# Antibody Fv variants against ThiS

The target was the bacterial sulfur carrier protein ThiS.

Target sequence (residues cited without a prefix): MKIRVNGEERETAEGTTVAGLLEELAVKARGIAVDLNGEVVPRSAHRTTVLREGDAVEIVRMVGGG

Starting Fv (heavy chain H: and light chain L:, each numbered sequentially): VH: QVQLQQWGAGLLKPSETLSLTCAVYGGSLSSLYWSWIRQPPGKGLEWIGEIYHRGSTNYNPSLKSRVTMSVDTSKNQFSLKVSSVTAADTAVYFCARDHFIKLPMDVWGKGTTVTVSS VL: QSVLTQPPSASGTPGQRVSISCSGSSSNIGDDNVWWYQQLPGTAPKLLIFNDNKRPSGVPDRFSGSKSGTSASLAISGLRSEDEADYYCAAWDDSLNAAVFGTGTKVTVL

In silico complex, binder last:
């Protein structure tokens, strides 16, 4: 299935979770924030949030003052 | 092909504010981090900080009190200010694109030499 | 300030293998990806290795990276005169919430 990650198209397997995507990207979950289609996905939901065709994911560092 | 072009004043007196600008050509600021790095003469690289296209920042803790970065999305530019400069701030300053989750700091400007008089 | 520690220099003759170590800590290399930069004299750094051991497009396979624990290594096999440059490791440091660079290694081709 096709998704967008930080503005770039990417293919991933059906049933991939947010946690699974982070593993594919070699991005650790600590110190980052995930936005899925404009909504924050809290770290506790990474393993249970399943991605769908056409999802827009934004992965950023957690920072102050943004 | 993304290219970064940078400019700013190259000669400063102590206590002045360093101000540099980096323009992005052939790409967009969107969804990316934009970094500044400096290199004193004959020395190694020092990361100054980064700014996300929406304006959030991370600064090197050793410089944080004197550093401000900004983004101007209408001009496709990002900027660095370093206040209260001393001779220790003499360096070549580079801007860089940071894909963060893809290729960290993969496109660099050519550098701007900044000299702070003693 | 925390930095990643590298030897100040390394040397070899053409065709030899040169390795550059990078020593960090649990807050950077031990917990995060390592990347490497090549800086030819008078130029900006160029990304050479990312995600510990991956090469960007256009980087020859004689450059390789590895990581173990809190340390990383860059190897240059088949050393060539054009490899004479400064090399820097880099990583994100979670305790500083900042990128950190290595101290740099000057490679000389004899």
């Amino acid at each position: 299935m096709k998704i967008r990650v930080n503005g770039e198209e990417r293919e991933t397997a059906e049933g991939t979770t947010v946690a699974g995507l982070l593993e594919e990207l070699a991005v650790k979950a600590r110190g980052i924030a995930v936005d899925l289609n404009g909504e924050v996905v809290p770290r506790s939901a990474h393993r249970t949030t399943v991605l769908r065709e056409g999802d827009a994911v934004e992965i950023v560092r957690m920072v102050g003052g943004g | 092909q993304v290219q970064l072009q940078q400019w700013g004043a190259g000669l400063l007196k102590p206590s002045e504010t360093l101000s540099l600008t980096c323009a992005v050509y052939g790409g967009s600021l969107s969804s990316l981090y934009w970094s500044w790095i400096r290199q004193p003469p004959g020395k190694g690289l020092e990361w100054i900080g980064e700014i996300y296209h929406r304006g959030s920042t991370n600064y090197n803790p050793s410089l944080k009190s004197r550093v401000t970065m900004s983004v101007d999305t209408s001009k496709n530019q990002f900027s660095l200010k370093v206040s209260s400069v001393t001779a220790a701030d003499t360096a070549v300053y580079f801007c860089a694109r940071d894909h963060f989750i893809k290729l960290p700091m993969d496109v660099w400007g050519k550098g701007t030499t900044v000299t702070v008089s003693s | 300030q925390s930095v990643l520690t590298q030897p100040p220099s390394a040397s070899g003759t053409p065709g030899q293998r040169v390795s550059i170590s990078c020593s960090g800590s649990s807050s950077n290399i031990g917990d995060d990806n390592v990347w490497w930069y090549q800086q030819l004299p008078g130029t900006a750094p160029k990304l050479l290795i990312f995600n510990d051991n991956k090469r960007p497009s256009g980087v020859p396979d004689r450059f390789s990276g590895s990581k173990s624990g809190t340390s990383a290594s860059l190897a240059i096999s088949g050393l060539r005169s054009e490899d004479e440059a400064d090399y820097y490791c880099a990583a994100w440091d979670d305790s500083l919430n900042a990128a950190v660079f290595g101290t740099g290694t000057k490679v000389t081709v004899l």

All structures and effects on binding were predicted by a model, not measured.

## Design 1

Three mutations were combined: H to Y at position H:53, K to Y at H:102 and N to F at L:33. Originally, H:H53 grazed E58, H:K102 formed a salt bridge with E8, and L:N33 hydrogen-bonded to the A26 backbone.

Computed binding stayed level, so the starting Fv remained the working design. H:Y53 hydrogen-bonded to E58, H:Y102 met L25 and L:F33 rested against A26, perhaps offsetting the lost polar contacts.

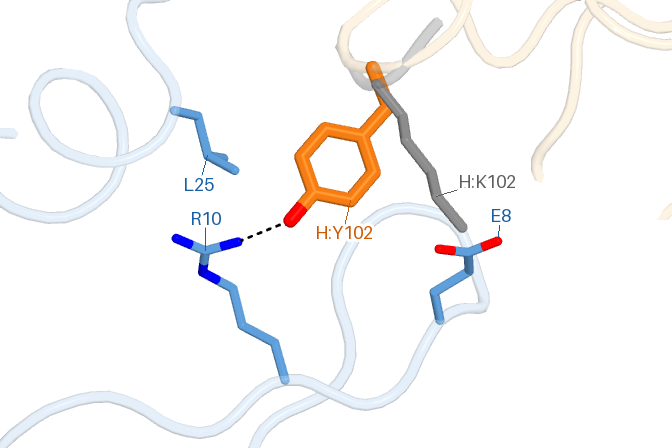
K to Y at H:102 with target E8, R10 and L25, showing the old side chain in gray, the new in orange and the target in blue. Each close-up shows one of several predicted models, with close polar atoms joined by dashes; the text goes by what most predictions agree on, which may be fewer bonds.

## Design 2

Y to I at position H:33 was paired with W to Q at L:92. Both aromatic residues lay against R61, and H:Y33 also touched V60 and hydrogen-bonded to the R61 backbone.

Computed binding went down, and the pair was dropped. Neither new side chain could be placed reliably, so lost aromatic packing around R61 is only a tentative explanation.

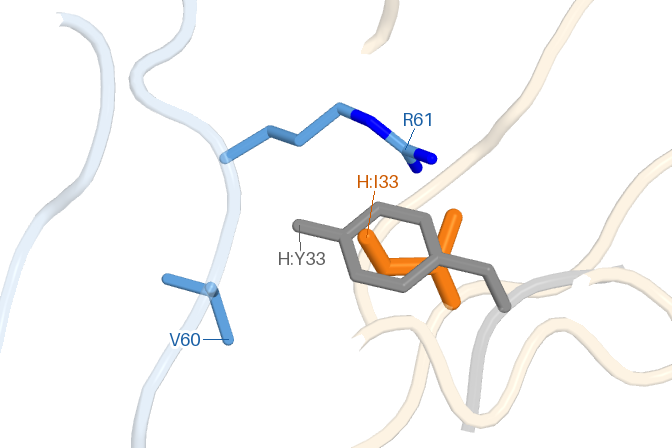
Y to I at H:33, with target V60 and R61.

## Design 3

The sole mutation was S to Y at position H:31, where the small serine touched N6.

Computed binding rose sharply, and this became the working design. H:Y31 spanned N6, G7 and E58, suggesting that its broad ring covered surface the serine left open. The gain came although L:D32 and L:D94 lost their salt bridges to K28.

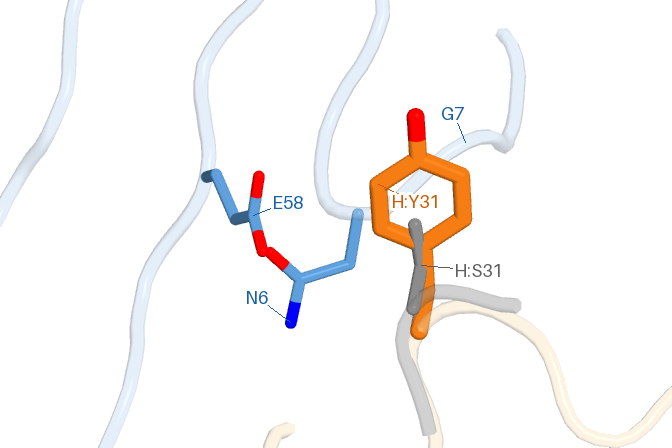
S to Y at H:31, with target N6, G7 and E58.

## Design 4

This design introduced I to V at position H:101, D to Q at L:32 and D to F at L:94. H:I101 contacted N6, V27 and I59, L:D32 brushed K28, and L:D94 now formed a salt bridge with R30.

Computed binding went up, and all three mutations were carried forward. H:V101 retained V27 and I59, L:Q32 hydrogen-bonded to the R30 backbone, and L:F94 lay against R30. An amide and a ring may have fitted this loop better than the acids, although no mutation was tested alone.

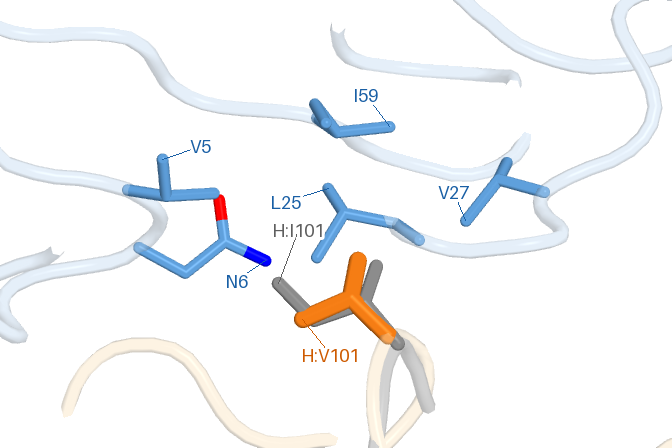
I to V at H:101, with target V5, N6, L25, V27 and I59.

## Design 5

Y to P at position H:31 replaced the ring spanning N6, G7 and E58.

The result was lower computed binding, so tyrosine stayed. Proline kept N6 and G7 but missed E58, and L:D31 lost its salt bridge to R30. Shorter reach probably contributed, as may proline's constrained backbone.

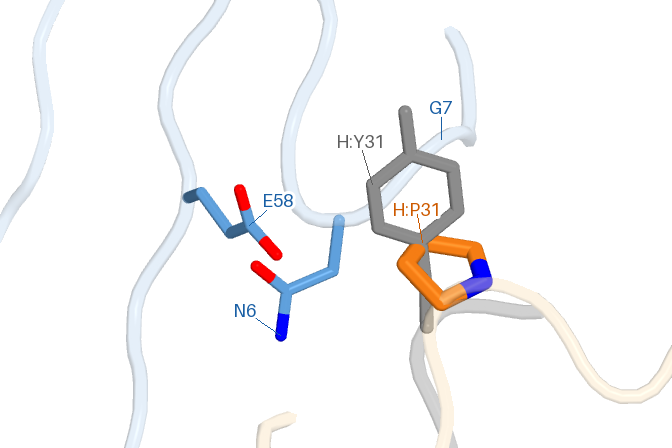
Y to P at H:31, with target N6, G7 and E58.

## Design 6

N to L at position H:58 removed an amide that hydrogen-bonded to the G64 backbone.

Computed binding hardly moved, and the mutation was not kept. Leucine settled against R61 and V63, while L:Q32 lost its backbone bond to R30. Nonpolar contact apparently made up for the lost hydrogen bonding.

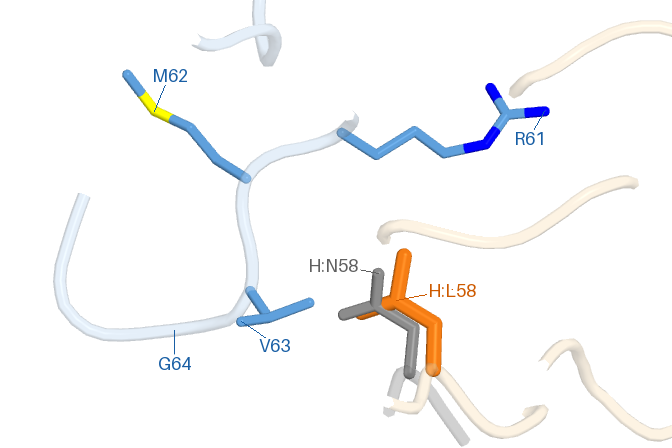
N to L at H:58, with target R61, M62, V63 and G64.

## Design 7

The mutations were Y to L at position H:31, E to A at H:50 and D to T at L:31. H:Y31 covered N6, G7 and E58, while H:E50 and L:D31 formed salt bridges with R61 and R30, respectively.

Computed binding fell steeply, and the set was discarded. H:L31 missed G7, H:A50 had no stable target contact, and L:T31 only grazed K28. Removing acidic partners from both arginines was a likely cost, inseparable here from losing the ring.

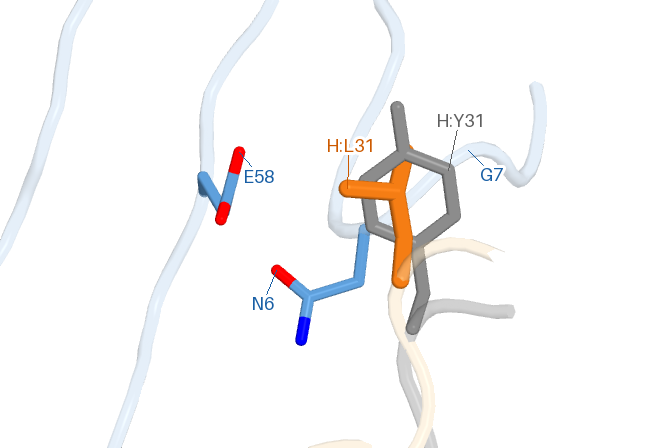
Y to L at H:31, with target N6, G7 and E58.

## Design 8

N to M at position H:58 again replaced the amide bonded to the G64 backbone.

With computed binding essentially unchanged, asparagine stayed. Like leucine, methionine contacted R61 and V63 while the bond from L:Q32 to R30 disappeared, suggesting a similarly even trade.

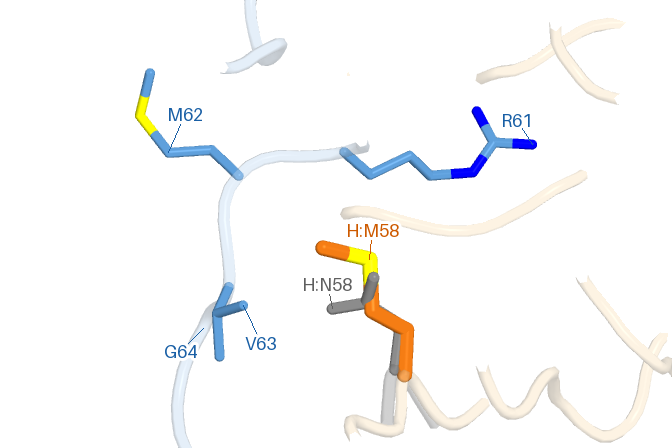
N to M at H:58, with target R61, M62, V63 and G64.

## Design 9

L to F at position H:29 accompanied F to L at H:100. H:L29 had no consistent target contact, whereas H:F100 lay against I32, I59, V60 and R61.

The pair raised computed binding and entered the working design. H:L100 kept I59, V60 and R61 but gave up I32, and H:F29 made no lasting contact. The contacts did not explain the gain or show which mutation supplied it.

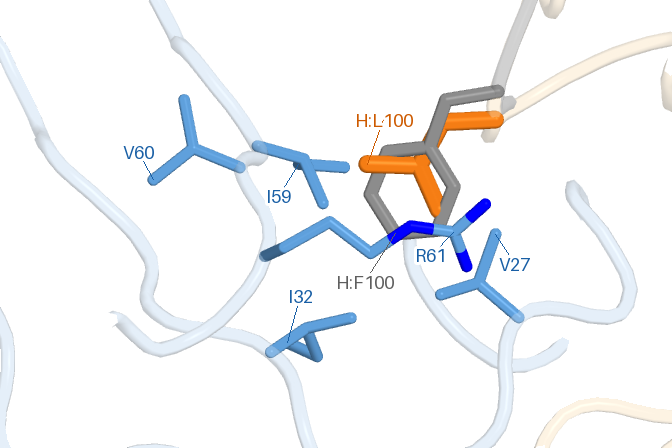
F to L at H:100, with target V27, I32, I59, V60 and R61.

## Design 10

Three asparagines changed: N to Y at position H:58, N to D at L:33 and N to F at L:51. H:N58 now hydrogen-bonded to the M62 backbone, L:N33 bonded to the A26 backbone and touched K28, and L:N51 skimmed L25 and A26.

A large drop in computed binding ruled the set out. Yet H:Y58 bonded to the backbone from R61 to V63, L:D33 formed a salt bridge with K28, and L:F51 met A26. Losses may have outweighed these additions: the backbone bonds to A26 and R30 vanished, as did contact between H:Y33 and V60.

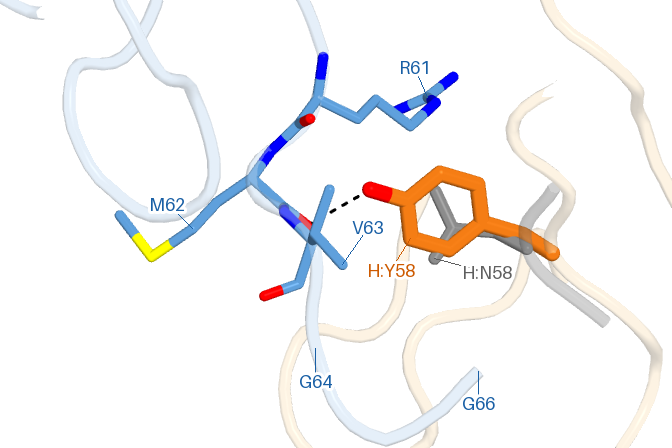
N to Y at H:58, with target R61, M62, V63, G64 and G66.

## Design 11

T to Y at position H:57 enlarged a residue that only brushed V63.

Computed binding held steady, and threonine was retained. H:Y57 touched G65 and G66, and its backbone hydrogen-bonded to those of G64 and G65. This glycine tail is probably flexible, which could make contacts there worth little.

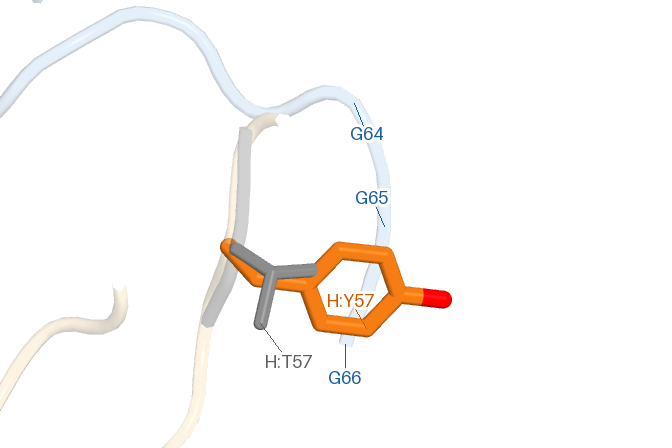
T to Y at H:57, with target G64, G65 and G66.

## Design 12

L to V at position H:100 shortened the side chain contacting I59, V60 and R61.

There was no appreciable change in computed binding, and leucine stayed. Valine kept only R61, suggesting that reaching I59 and V60 from here was dispensable.

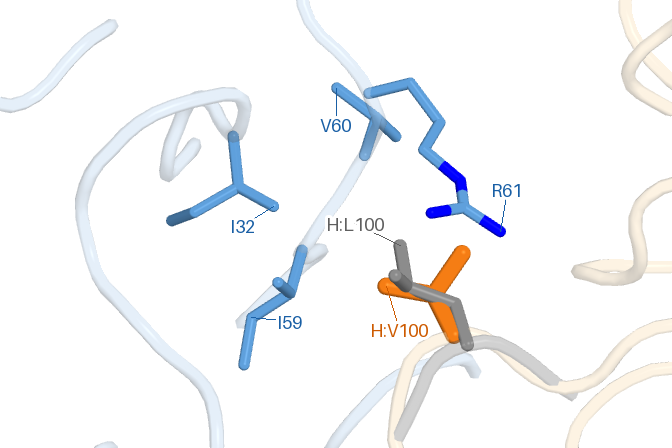
L to V at H:100, with target I32, I59, V60 and R61.

## Design 13

This design combined H to Y at position H:53, Q to E at L:32 and F to D at L:94. H:H53 grazed E58, L:Q32 touched K28 and bonded to the R30 backbone, and L:F94 lay against R30.

Computed binding declined, leaving the working design unchanged. H:Y53 remained marginal, L:E32 kept K28 but lost the backbone bond, and L:D94 formed a salt bridge with R30. Extra negative charge seemed a poor substitute for the amide and ring, even beside a basic loop.

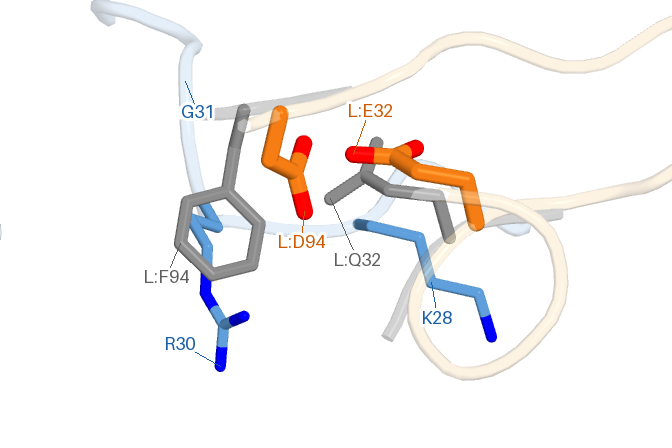
Q to E at L:32 and F to D at L:94, with target K28, R30 and G31.

## Design 14

L to F at position H:100 and F to D at L:94 restored two starting residues. H:L100 contacted I59, V60 and R61, and L:F94 contacted R30.

Together they lowered computed binding, and neither was kept. H:F100 regained I32, but L:D94 scarcely reached R30. H:Y33 also lost V60, and the backbone bonds from H:N58 and L:Q32 disappeared, so either mutation may have disturbed the wider fit.

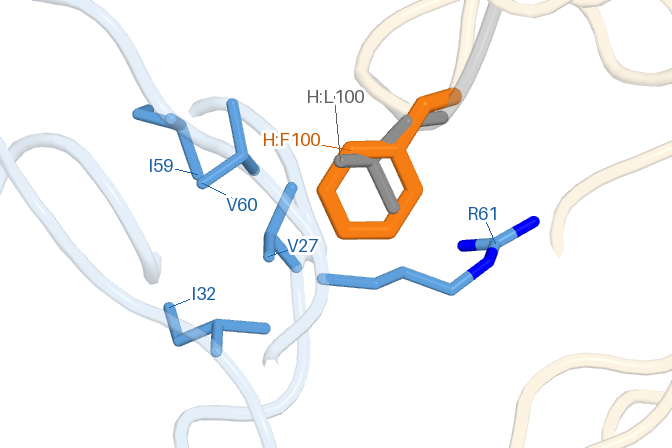
L to F at H:100, with target V27, I32, I59, V60 and R61.

## Design 15

R to H at position H:54 came with W to Q at L:92. H:R54 formed a salt bridge with E58, and L:W92 rested against R61.

Computed binding was about the same, so the working design stood. H:H54 made no stable contact, while L:Q92 still touched R61. Both the salt bridge and the tryptophan thus appeared replaceable, pointing to H:33 as the likelier source of the decline in design 2.

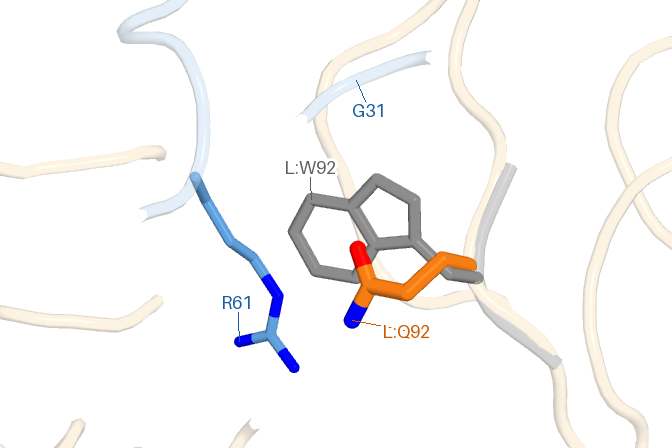
W to Q at L:92, with target G31 and R61.

## Design 16

The mutations were Y to L at position H:33, T to I at H:57 and L to E at H:100. H:Y33 touched V60 and R61 and bonded to the R61 backbone, H:T57 brushed V63, and H:L100 contacted I59, V60 and R61.

Computed binding went far down, and the set was rejected. H:L33 and H:E100 touched only R61, with the backbone bond gone, and H:I57 stayed peripheral. Losing the tyrosine and placing a charge beside hydrophobic strand residues were both plausible costs.

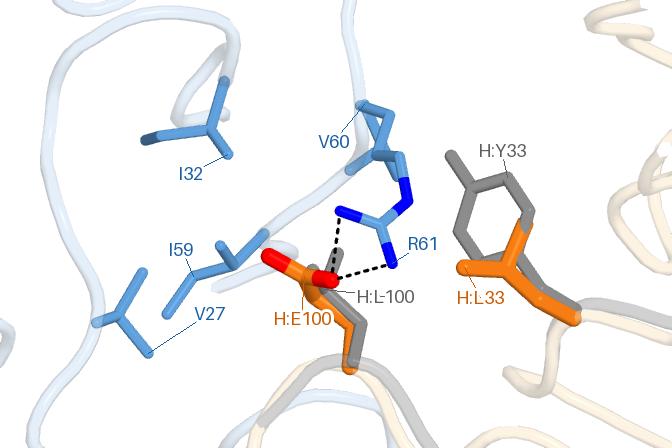
L to E at H:100 and Y to L at H:33, with target V27, I32, I59, V60 and R61.

## Design 17

Y to R at position H:33 was paired with D to G at L:31. The tyrosine engaged V60 and R61, and the aspartate formed a salt bridge with R30.

The pair cut computed binding sharply and was dropped. H:R33 brought positive charge close to R61, while L:G31 merely skimmed K28. Repulsion probably compounded the loss of the tyrosine's contacts and the salt bridge.

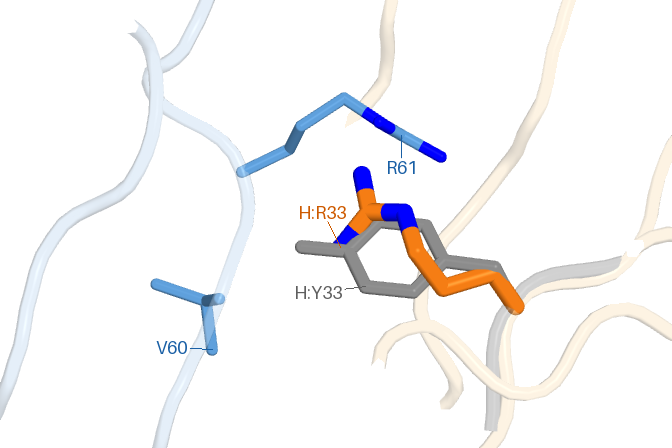
Y to R at H:33, with target V60 and R61.

## Design 18

Y to S at position H:31 and Y to E at H:33 replaced the rings covering N6, G7 and E58, and V60 and R61, respectively.

Computed binding plunged, so both tyrosines stayed. H:S31 touched N6 and hydrogen-bonded to E58, and H:E33 kept the R61 backbone bond, but H:E50 and H:D98 lost their salt bridges to R61. Besides the reduced packing, another acid may have disrupted that charged network.

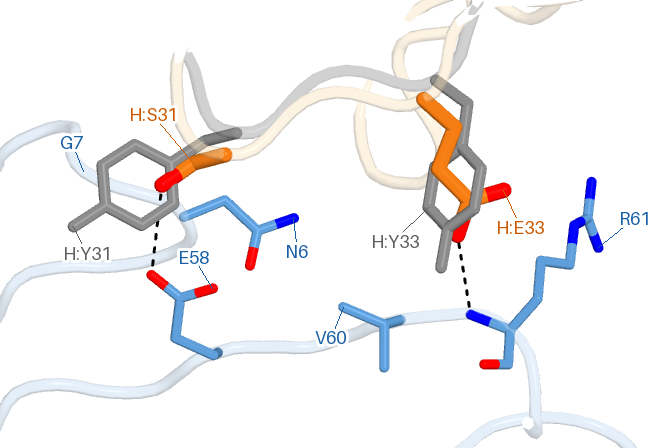
Y to S at H:31 and Y to E at H:33, with target N6, G7, E58, V60 and R61.

## What the predictions favored

Design 9 ranked best, with a confidently modelled interface and computed binding far above the start. It carried H:F29, H:Y31, H:L100, H:V101, L:Q32 and L:F94.

Its sequence: VH: QVQLQQWGAGLLKPSETLSLTCAVYGGSFSYLYWSWIRQPPGKGLEWIGEIYHRGSTNYNPSLKSRVTMSVDTSKNQFSLKVSSVTAADTAVYFCARDHLVKLPMDVWGKGTTVTVSS VL: QSVLTQPPSASGTPGQRVSISCSGSSSNIGDQNVWWYQQLPGTAPKLLIFNDNKRPSGVPDRFSGSKSGTSASLAISGLRSEDEADYYCAAWDFSLNAAVFGTGTKVTVL

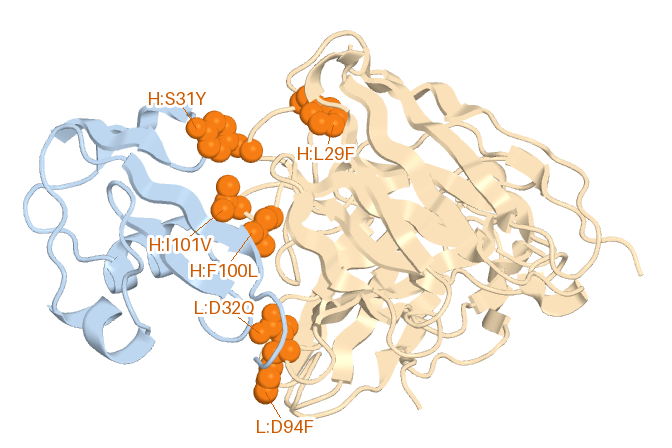
The final complex, with the target in pale blue, the binder in pale orange and side chains differing from the start as orange spheres.

The predictions favored tyrosines along the target strand from E58 to R61. H:Y31, which also covered N6 and G7, had the clearest support from single mutations. Every design replacing H:Y33 lost computed binding, though each carried other mutations. The best design also paired R61 with the acids H:E50 and H:D98 and met the hydrophobic surface around I59 with aliphatic residues at H:100 and H:101.

At the loop from A26 to R30, the preferred combination was an acid at L:31, backbone-binding amides at L:32 and L:33, and an aromatic ring at L:94. H:54 and L:92 tolerated the substitutions made together, while extra tail contacts from H:57 or H:58 brought no predicted gain.

The predictions argued against serine or proline at H:31. On the evidence of combined mutations, they also favored avoiding charge at H:33 or H:100, removal of the acids at H:50 and L:31, and further acids facing K28 and R30.